Scientist: How does a binder grip a mostly helical surface where small alanines lie among exposed hydrophobic groups and scattered charges? That is the problem at this site on Cmr5, a CRISPR type III-B protein from Actinomycetes.

The target sequence, possibly a single domain, is: MDQAMALAAKDMLPEKIGKELRTRYRQLPVMLHTAGLAATYAFVLSKRDDSALGTAYRKVADGIRKHIGDRALIGGRTHWGDDFELLEALAQANRSDYMRASAEIFALATWLSRLAEARFRDANADSGTAAGEPQPSGEETT

The starting binder, a 75-residue minibinder with three helices, is: SEKLSEKEYLLLVFFYSVRVRSGLGLNDPFPKEEFPGFDEEEIKLYNSFVEEDFKKNPKDIFKNIEKRYEESKKS

A model of the two together, with the target as the first chain:
Amino acid sequence: MDQAMALAAKDMLPEKIGKELRTRYRQLPVMLHTAGLAATYAFVLSKRDDSALGTAYRKVADGIRKHIGDRALIGGRTHWGDDFELLEALAQANRSDYMRASAEIFALATWLSRLAEARFRDANADSGTAAGEPQPSGEETT
Amino acid sequence: SEKLSEKEYLLLVFFYSVRVRSGLGLNDPFPKEEFPGFDEEEIKLYNSFVEEDFKKNPKDIFKNIEKRYEESKKS
Repeated sequence: MDQAMALAAKDMLPEKIGKELRTRYRQLPVMLHTAGLAATYAFVLSKRDDSALGTAYRKVADGIRKHIGDRALIGGRTHWGDDFELLEALAQANRSDYMRASAEIFALATWLSRLAEARFRDANADSGTAAGEPQPSGEETT
Repeated sequence: SEKLSEKEYLLLVFFYSVRVRSGLGLNDPFPKEEFPGFDEEEIKLYNSFVEEDFKKNPKDIFKNIEKRYEESKKS
């Protein structure tokens, strides 16, 4: 279970993680806890754009939707082709499905945050100047 | 009523949930420390949402958000 979750989280990460992205990944588990799964998914969808930060949020949104489908967490359905369809399904899900999906997405986001932190620290340890990068993490080109 | 972009709709869904789950008062500012990463325009949207929906039209707030967005898609 933990290995599968870690691999799924790894697929959701960009290759380079600056300070801004590190902060944003650290906030996802907090947001899931305080605002809930459906609201957090809406937030992530709202932040998608063509910037590096927006592209990272697109990967998060896609990863959440993929995991929910792969695990058939909502209504037993294994494929979600539309973000808004999934958002509506989360809002209408029975309590059992919603609680299970929330637990799995929280675990996924926790792994995502841990892996992002490790990748950020590895970049900083190598250069000693990564903390002084001139650009915010949202401008990564990977 | 004002038209809602897709992004604005998604933000209002999030803002609604934050207010309901956190029990924020009508005069409490958006909790930026818990939810960083919102620019001035997004905070303005939050403040307008509180004024127009929570203060003035407190019944069926979520339905009103959905209705506004569905109407915006028709044009």

Colleague: All structures and outcomes here come from prediction, so real binding may differ. Every substitution is in the binder, and each mutant is built on the running best and compared with it.

Scientist: Take K7Q with G37Y. K7 rests on target S46, and the backbone of loop residue G37 hydrogen-bonds to target K47. Is this mutant a worse binder than the start?

Colleague: Yes, it is predicted to bind far worse, with no reliable placement on the target. Tyrosine may crowd a loop that needs glycine, though K7Q could also be responsible.

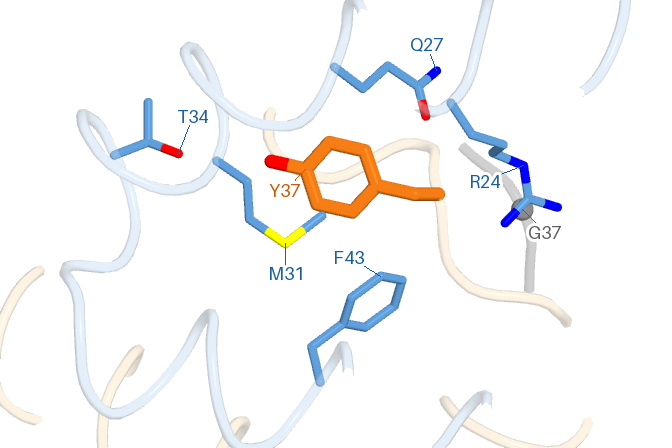
G37Y near target Q27, M31 and F43, with the old side chain gray, the new one orange and target residues blue. In every panel, a dashed line is a polar contact in that particular model; the discussion ignores those that don't recur across predictions.

Scientist: Next are R21H and F38L. R21 lies on target T34 and A35 and hydrogen-bonds to the backbone of H33 and T34; F38 touches target F43. True or false: this mutant would outperform the running best.

Colleague: True, it is predicted to, and both substitutions carry forward. H21 hydrogen-bonds to the backbone of target T34 and A35 and lies against A35 and G36, while L38 keeps F43. Binder F14 gains target A42, and binder F62 gains target E88 and A91. The smaller side chains may let the helices settle closer, but neither can be credited alone.

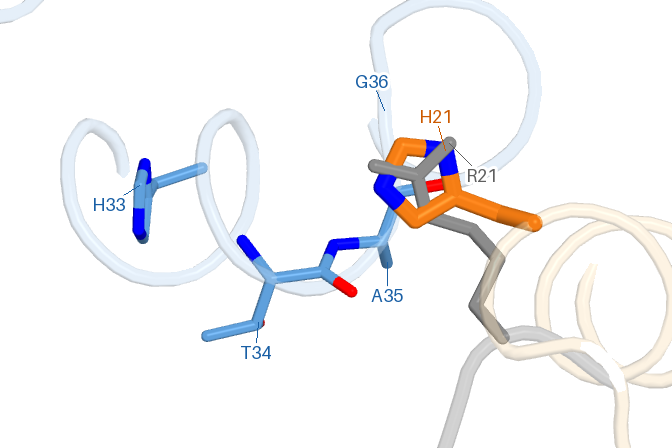
R21H beside target H33, T34, A35 and G36.

Scientist: E6 forms a salt bridge with target R48 and touches F84; L11 rests on target S46. Does binding get worse or better with E6V and L11T?

Colleague: Worse, the prediction says. V6 keeps F84 but cannot pair with the arginine, and T11 only grazes S46. Either loss could explain it.

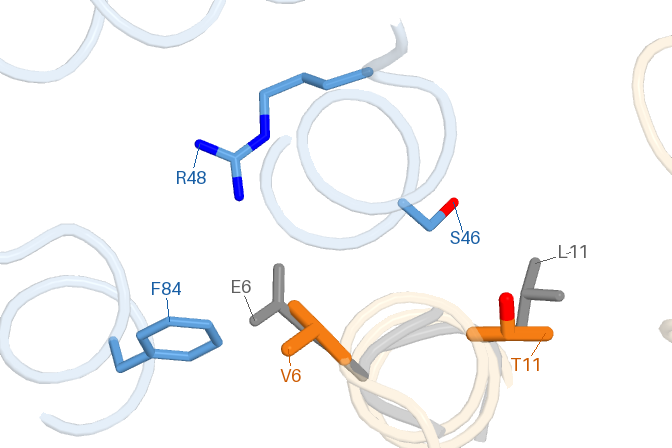
E6V and L11T with target S46, R48 and F84.

Scientist: In the loop, F35 covers target M31 and A35, and L38 meets target F43. Is the binder worse after F35I and L38T?

Colleague: Yes, far worse in the model, which finds no convincing bound arrangement. Two smaller, beta-branched side chains probably cover this hydrophobic patch poorly.

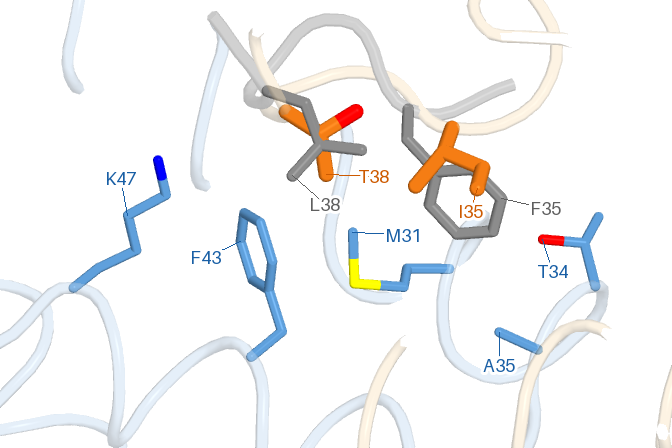
F35I and L38T near target M31, A35 and F43.

Scientist: Now V18L, where valine just brushes target A35 and A39, with F35N, replacing the ring on target M31 and A35. True or false: this would outperform the running best.

Colleague: False, it is expected to underperform. L18 only brushes A35, and N35 slips off its patch, faintly touching target Q27. Binder P36 picks up M31, but packing on target A42, L87 and E88 thins. Losing the ring is a plausible cause, though V18L may contribute.

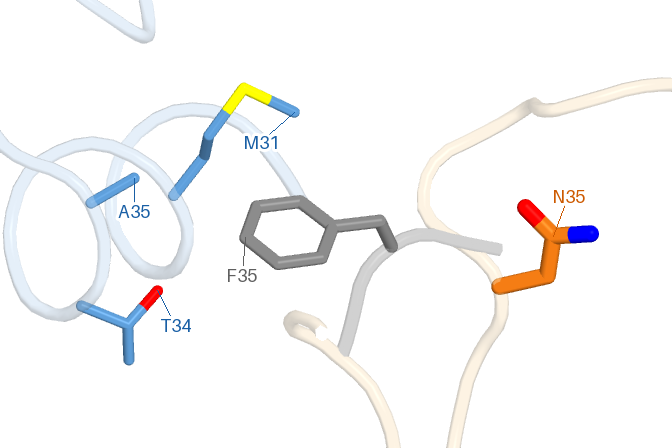
F35N near target M31, T34 and A35.

Scientist: What about L11F and E42M? L11 touches target S46, and E42 pairs with target K47. Worse or better?

Colleague: Predicted to be far worse, without a dependable pose. Methionine cannot form the salt bridge, which may matter, but the added bulk at binder position 11 confounds that reading.

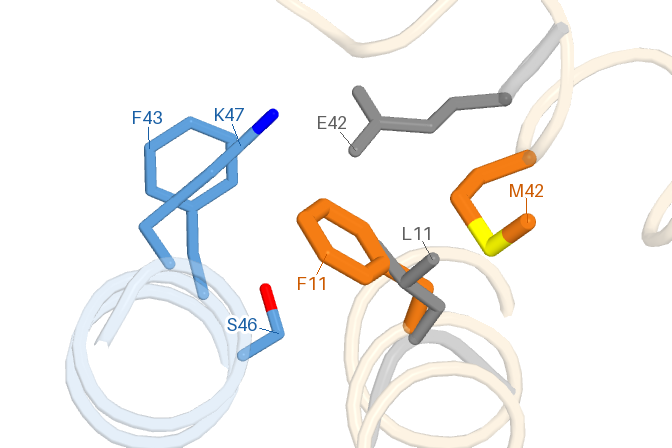
L11F and E42M, laid onto the earlier design's pose, with target F43, S46 and K47.

Scientist: L10 sits against target L45, S46 and F84, while E66 lies near the like-charged target E88. Is the binder worse after L10N and E66M?

Colleague: Yes, it is modelled as worse. N10 keeps L45 and S46 and hydrogen-bonds to the L45 backbone, but leaves F84. M66 finds no lasting contact. Removing a repulsion apparently fails to repay the lost hydrophobic packing.

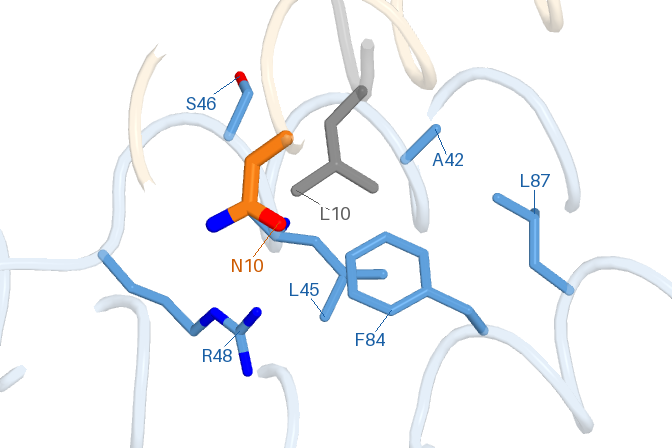
L10N among target L45, S46, F84 and L87.

Scientist: In the first helix, V13 touches target A42 and L87, and S17 touches target A38 and A39. True or false: V13M with S17M would outperform the running best.

Colleague: True, by prediction, and both carry forward. M17 keeps the two alanines and reaches L87, while M13 only grazes A42. Alanines leave room above them that a long, flexible, nonpolar chain could fill, although the two substitutions are not separated here.

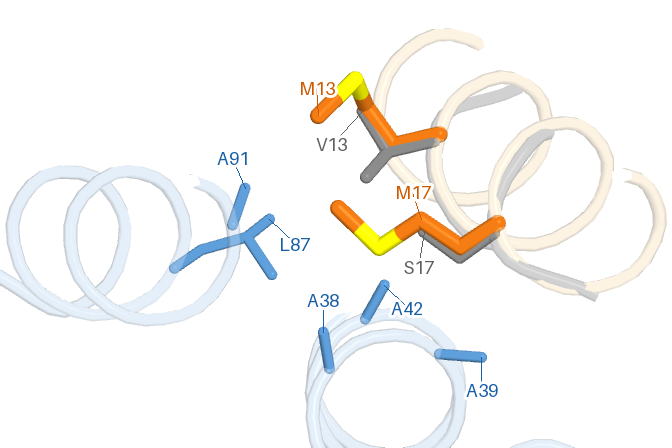
S17M and V13M with target A38, A39, A42, L87 and A91.

Scientist: Consider F35H alone, at the ring covering target M31 and A35. Does binding get worse or better?

Colleague: Far worse, according to the model. H35 makes only glancing contact with target T34 and A35. This isolates the position, and suggests that a smaller, polar ring cannot supply phenylalanine's hydrophobic cover.

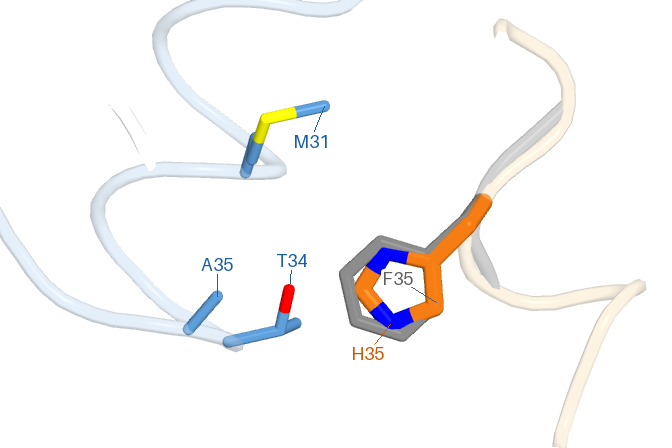
F35H beside target M31, T34 and A35.

Scientist: L10 touches target L45, S46 and F84, and L11 touches S46. Is the binder worse after L10Y and L11F?

Colleague: Yes, the expectation is weaker binding. Y10 contacts target L45, S46 and L87 and hydrogen-bonds to the F84 backbone, while F11 stays on S46. Binder K7 also gains a salt bridge with target D49. Side-chain packing on F84 shifts, with binder E6 and position 10 leaving and E66 arriving, but the contacts do not clearly explain the decline.

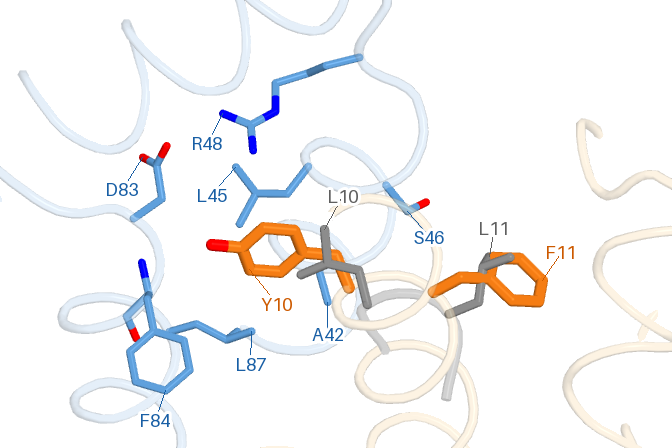
L10Y and L11F near target L45, S46, F84 and L87.

Scientist: E34 skims target T34, and its neighbor F35 covers target M31 and A35. True or false: E34N with F35I would outperform the running best.

Colleague: False, it is predicted to fall far short. N34 still skims T34, but I35 hardly reaches M31. Hydrophobicity alone seems insufficient at position 35 without the broad ring, though E34N may play a part.

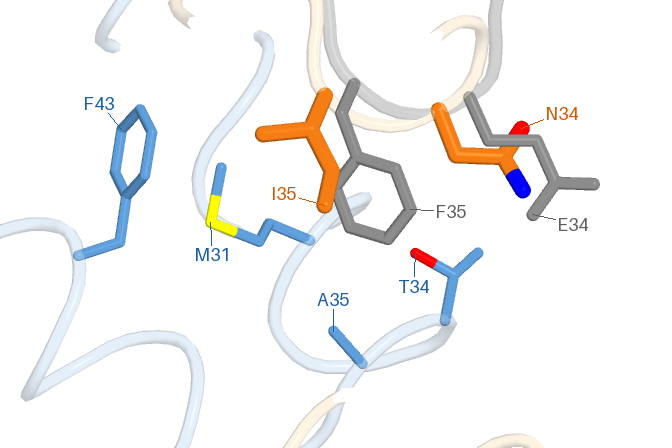
F35I and E34N with target M31, T34 and A35.

Scientist: In the third helix, Y69 lies against target F84. Worse or better with Y69W?

Colleague: Far better in the prediction, so W69 joins the running best. It stays on F84, where the larger indole probably buries more aromatic surface. Binder E66 now packs against target E88. The gain comes despite losses elsewhere, including the salt bridge from binder E6 to target R48, so that pair appears dispensable here.

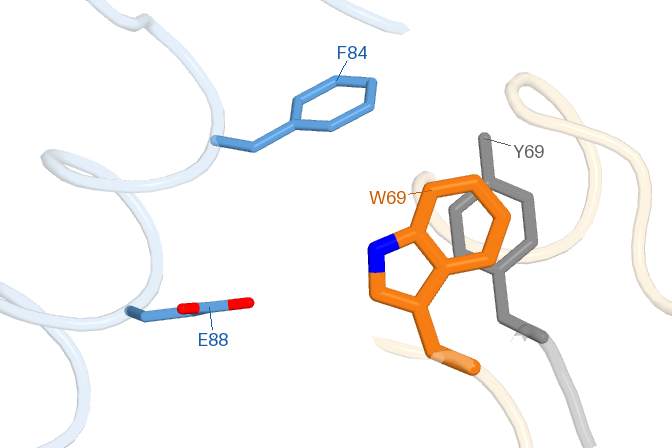
Y69W beside target F84 and E88.

Scientist: L24 has no stable target contact, and E42 pairs with target K47. Is the binder worse after L24K and E42D?

Colleague: Yes, far worse as computed. K24 stays off the target and D42 keeps the salt bridge, yet binder M17 loses target A91, and binder H21 loses its packing on target A35 and G36. Either substitution might shift the first helix indirectly.

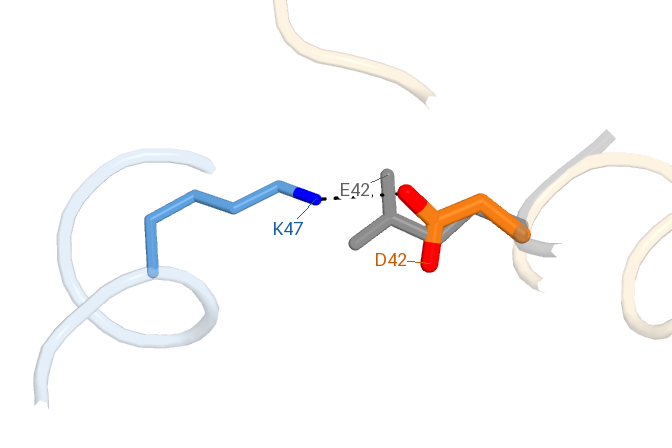
E42D with target K47.

Scientist: Suppose E42D, at that same bridge to target K47, comes with F35Y, on target M31 and A35. True or false: this would outperform the running best.

Colleague: False, it is expected to underperform. The bridge survives, and Y35 keeps M31 but loses A35. The hydroxyl may suit this nonpolar patch poorly, or the shorter aspartate may pull the binder out of position.

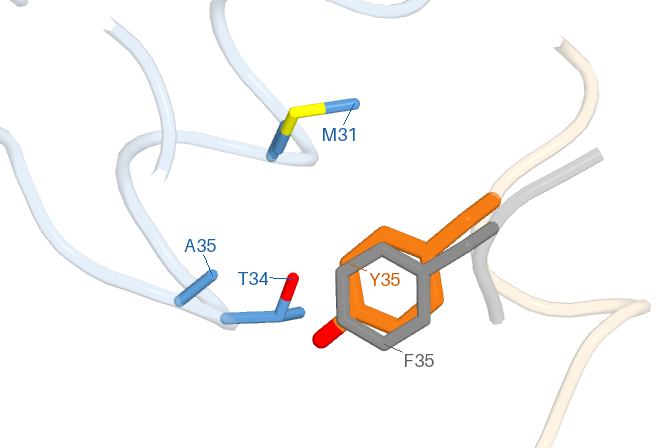
F35Y near target M31, T34 and A35.

Scientist: F54, in the second helix, makes no consistent contact with the target. Does F54K make binding worse or better?

Colleague: Far worse, the model indicates. K54 does not touch the target either, but binder M13, H21 and F62 lose packing on target L87, G36 and A91 respectively, while M17 picks up L87. Phenylalanine probably supports the binder's own fold, which a charged lysine would disturb.

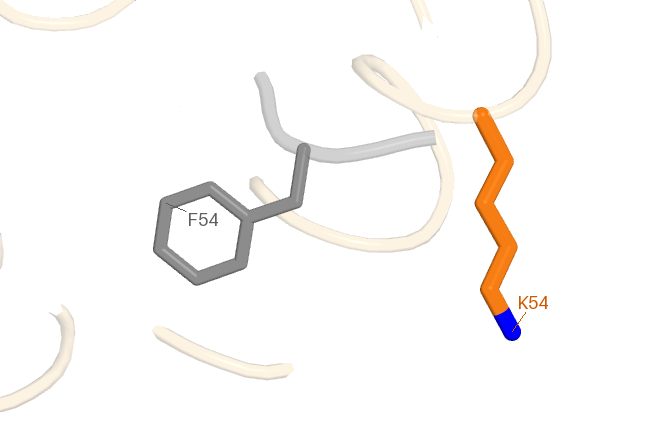
F54K, with the old binder laid onto the new pose and no target residue close enough to draw.

Scientist: P36 grazes target Q27, and L38 rests on target F43. Is the binder worse after P36E and L38M?

Colleague: Yes, predicted binding is far worse, although E36 packs on Q27 and M38 keeps F43. Binder E70 comes near the like-charged target E88, and losing proline may loosen the loop, but the cause is uncertain.

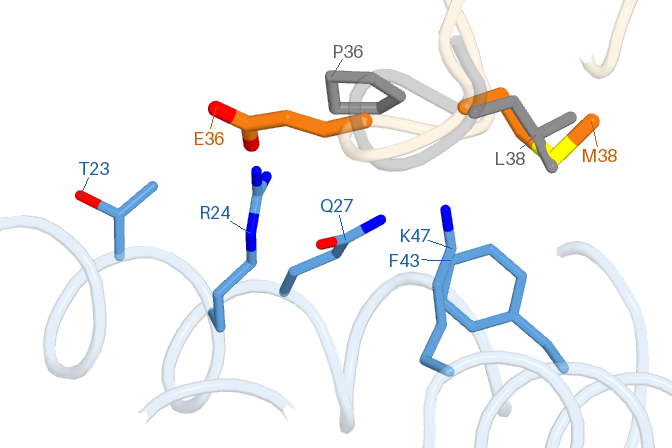
P36E and L38M near target R24, Q27, F43 and K47.

Scientist: Binder E42 pairs with target K47, while binder L45 has no regular target partner. True or false: E42D with L45F would outperform the running best.

Colleague: False, it is computed to do far worse. D42 keeps the bridge and F45 stays off the target, but binder F35 loses target M31, and binder G37 loses its hydrogen bond to K47. The loop may be displaced. Every E42D mutant so far ranks lower, though always with a second substitution.

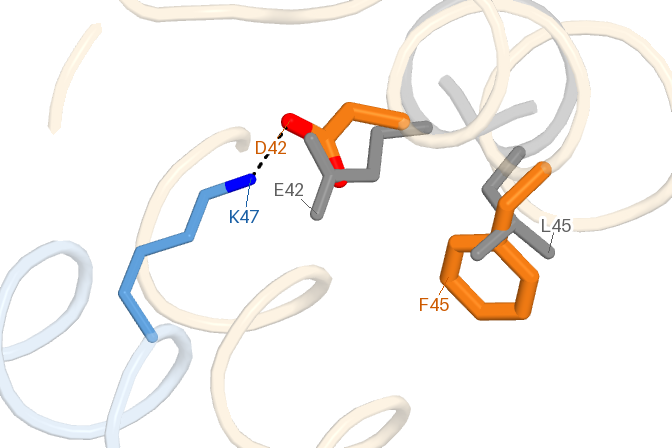
E42D beside target K47.

Scientist: P31 has no persistent target contact, and F62 lies on target A91 and Q92. Worse or better with P31D and F62Y?

Colleague: Worse, by prediction. Y62 keeps both contacts and adds a hydrogen bond to Q92, while D31 stays off the target. The contacts do not account for this; a floppier loop or the cost of desolvating the hydroxyl might.

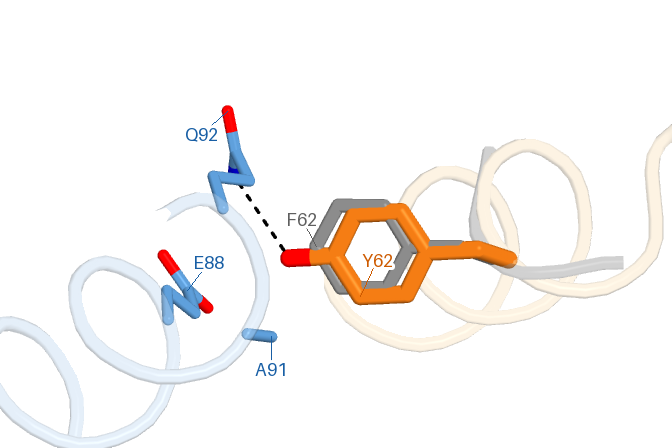
F62Y with target E88, A91 and Q92.

Scientist: L10 touches target L45, S46 and F84, and F14 sits on target A39, A42 and F43. Is the binder worse after L10I and F14W?

Colleague: Yes, it is predicted to be far worse, with no trustworthy docked structure. Tryptophan may be too large for this central position, or isoleucine's branching may spoil the neighboring fit.

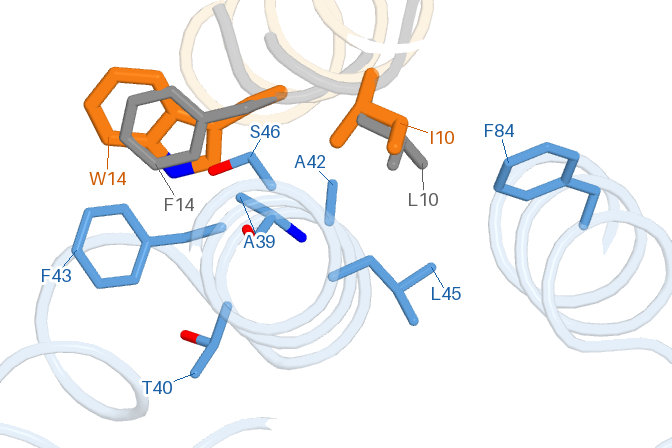
L10I and F14W among target A39, A42, F43, L45, S46 and F84.

Scientist: Which design comes out best overall?

Colleague: The one carrying R21H, F38L, V13M, S17M and Y69W. It is predicted to bind far better than the start, with a confidently modelled interface.

Its sequence is: SEKLSEKEYLLLMFFYMVRVHSGLGLNDPFPKEEFPGLDEEEIKLYNSFVEEDFKKNPKDIFKNIEKRWEESKKS

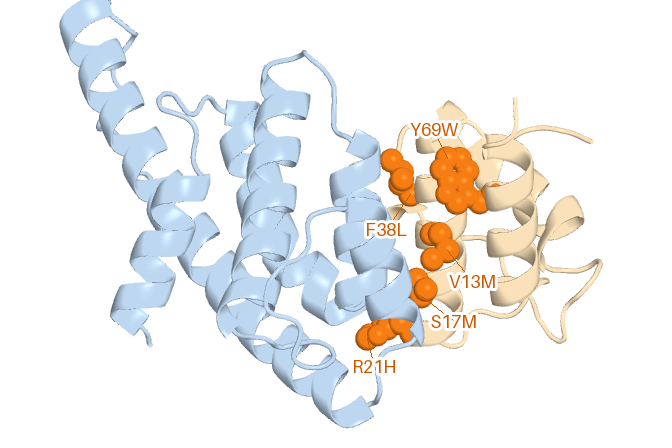
The final complex, with the target pale blue, the binder pale orange and side chains that differ from the start as orange spheres.

Scientist: So what does this target want from a binder?

Colleague: The predictions favor closely fitted hydrophobic packing. The clearest preferences, from single substitutions, are binder W69 against target F84, binder F35 over target M31 and A35, and binder F54, which probably supports the fold.

Evidence from paired substitutions favors leucine at 10 on target L45, S46 and F84, phenylalanine at 14 on target A39, A42 and F43, and methionines at 13 and 17 across target L87 and the alanines. It also favors compact H21 by target A35 and G36, L38 on target F43, and F62 on target A91 and Q92. Binder G37 and E42 hold target K47 through a backbone hydrogen bond and a salt bridge.

The predictions disfavor smaller or more polar residues at binder position 35 and a charge at 54. More tentatively, they disfavor extra bulk at 10, 11, 14 or 37, replacing the loop prolines, and shortening or neutralizing E42. An added hydrogen bond does not by itself improve predicted binding here.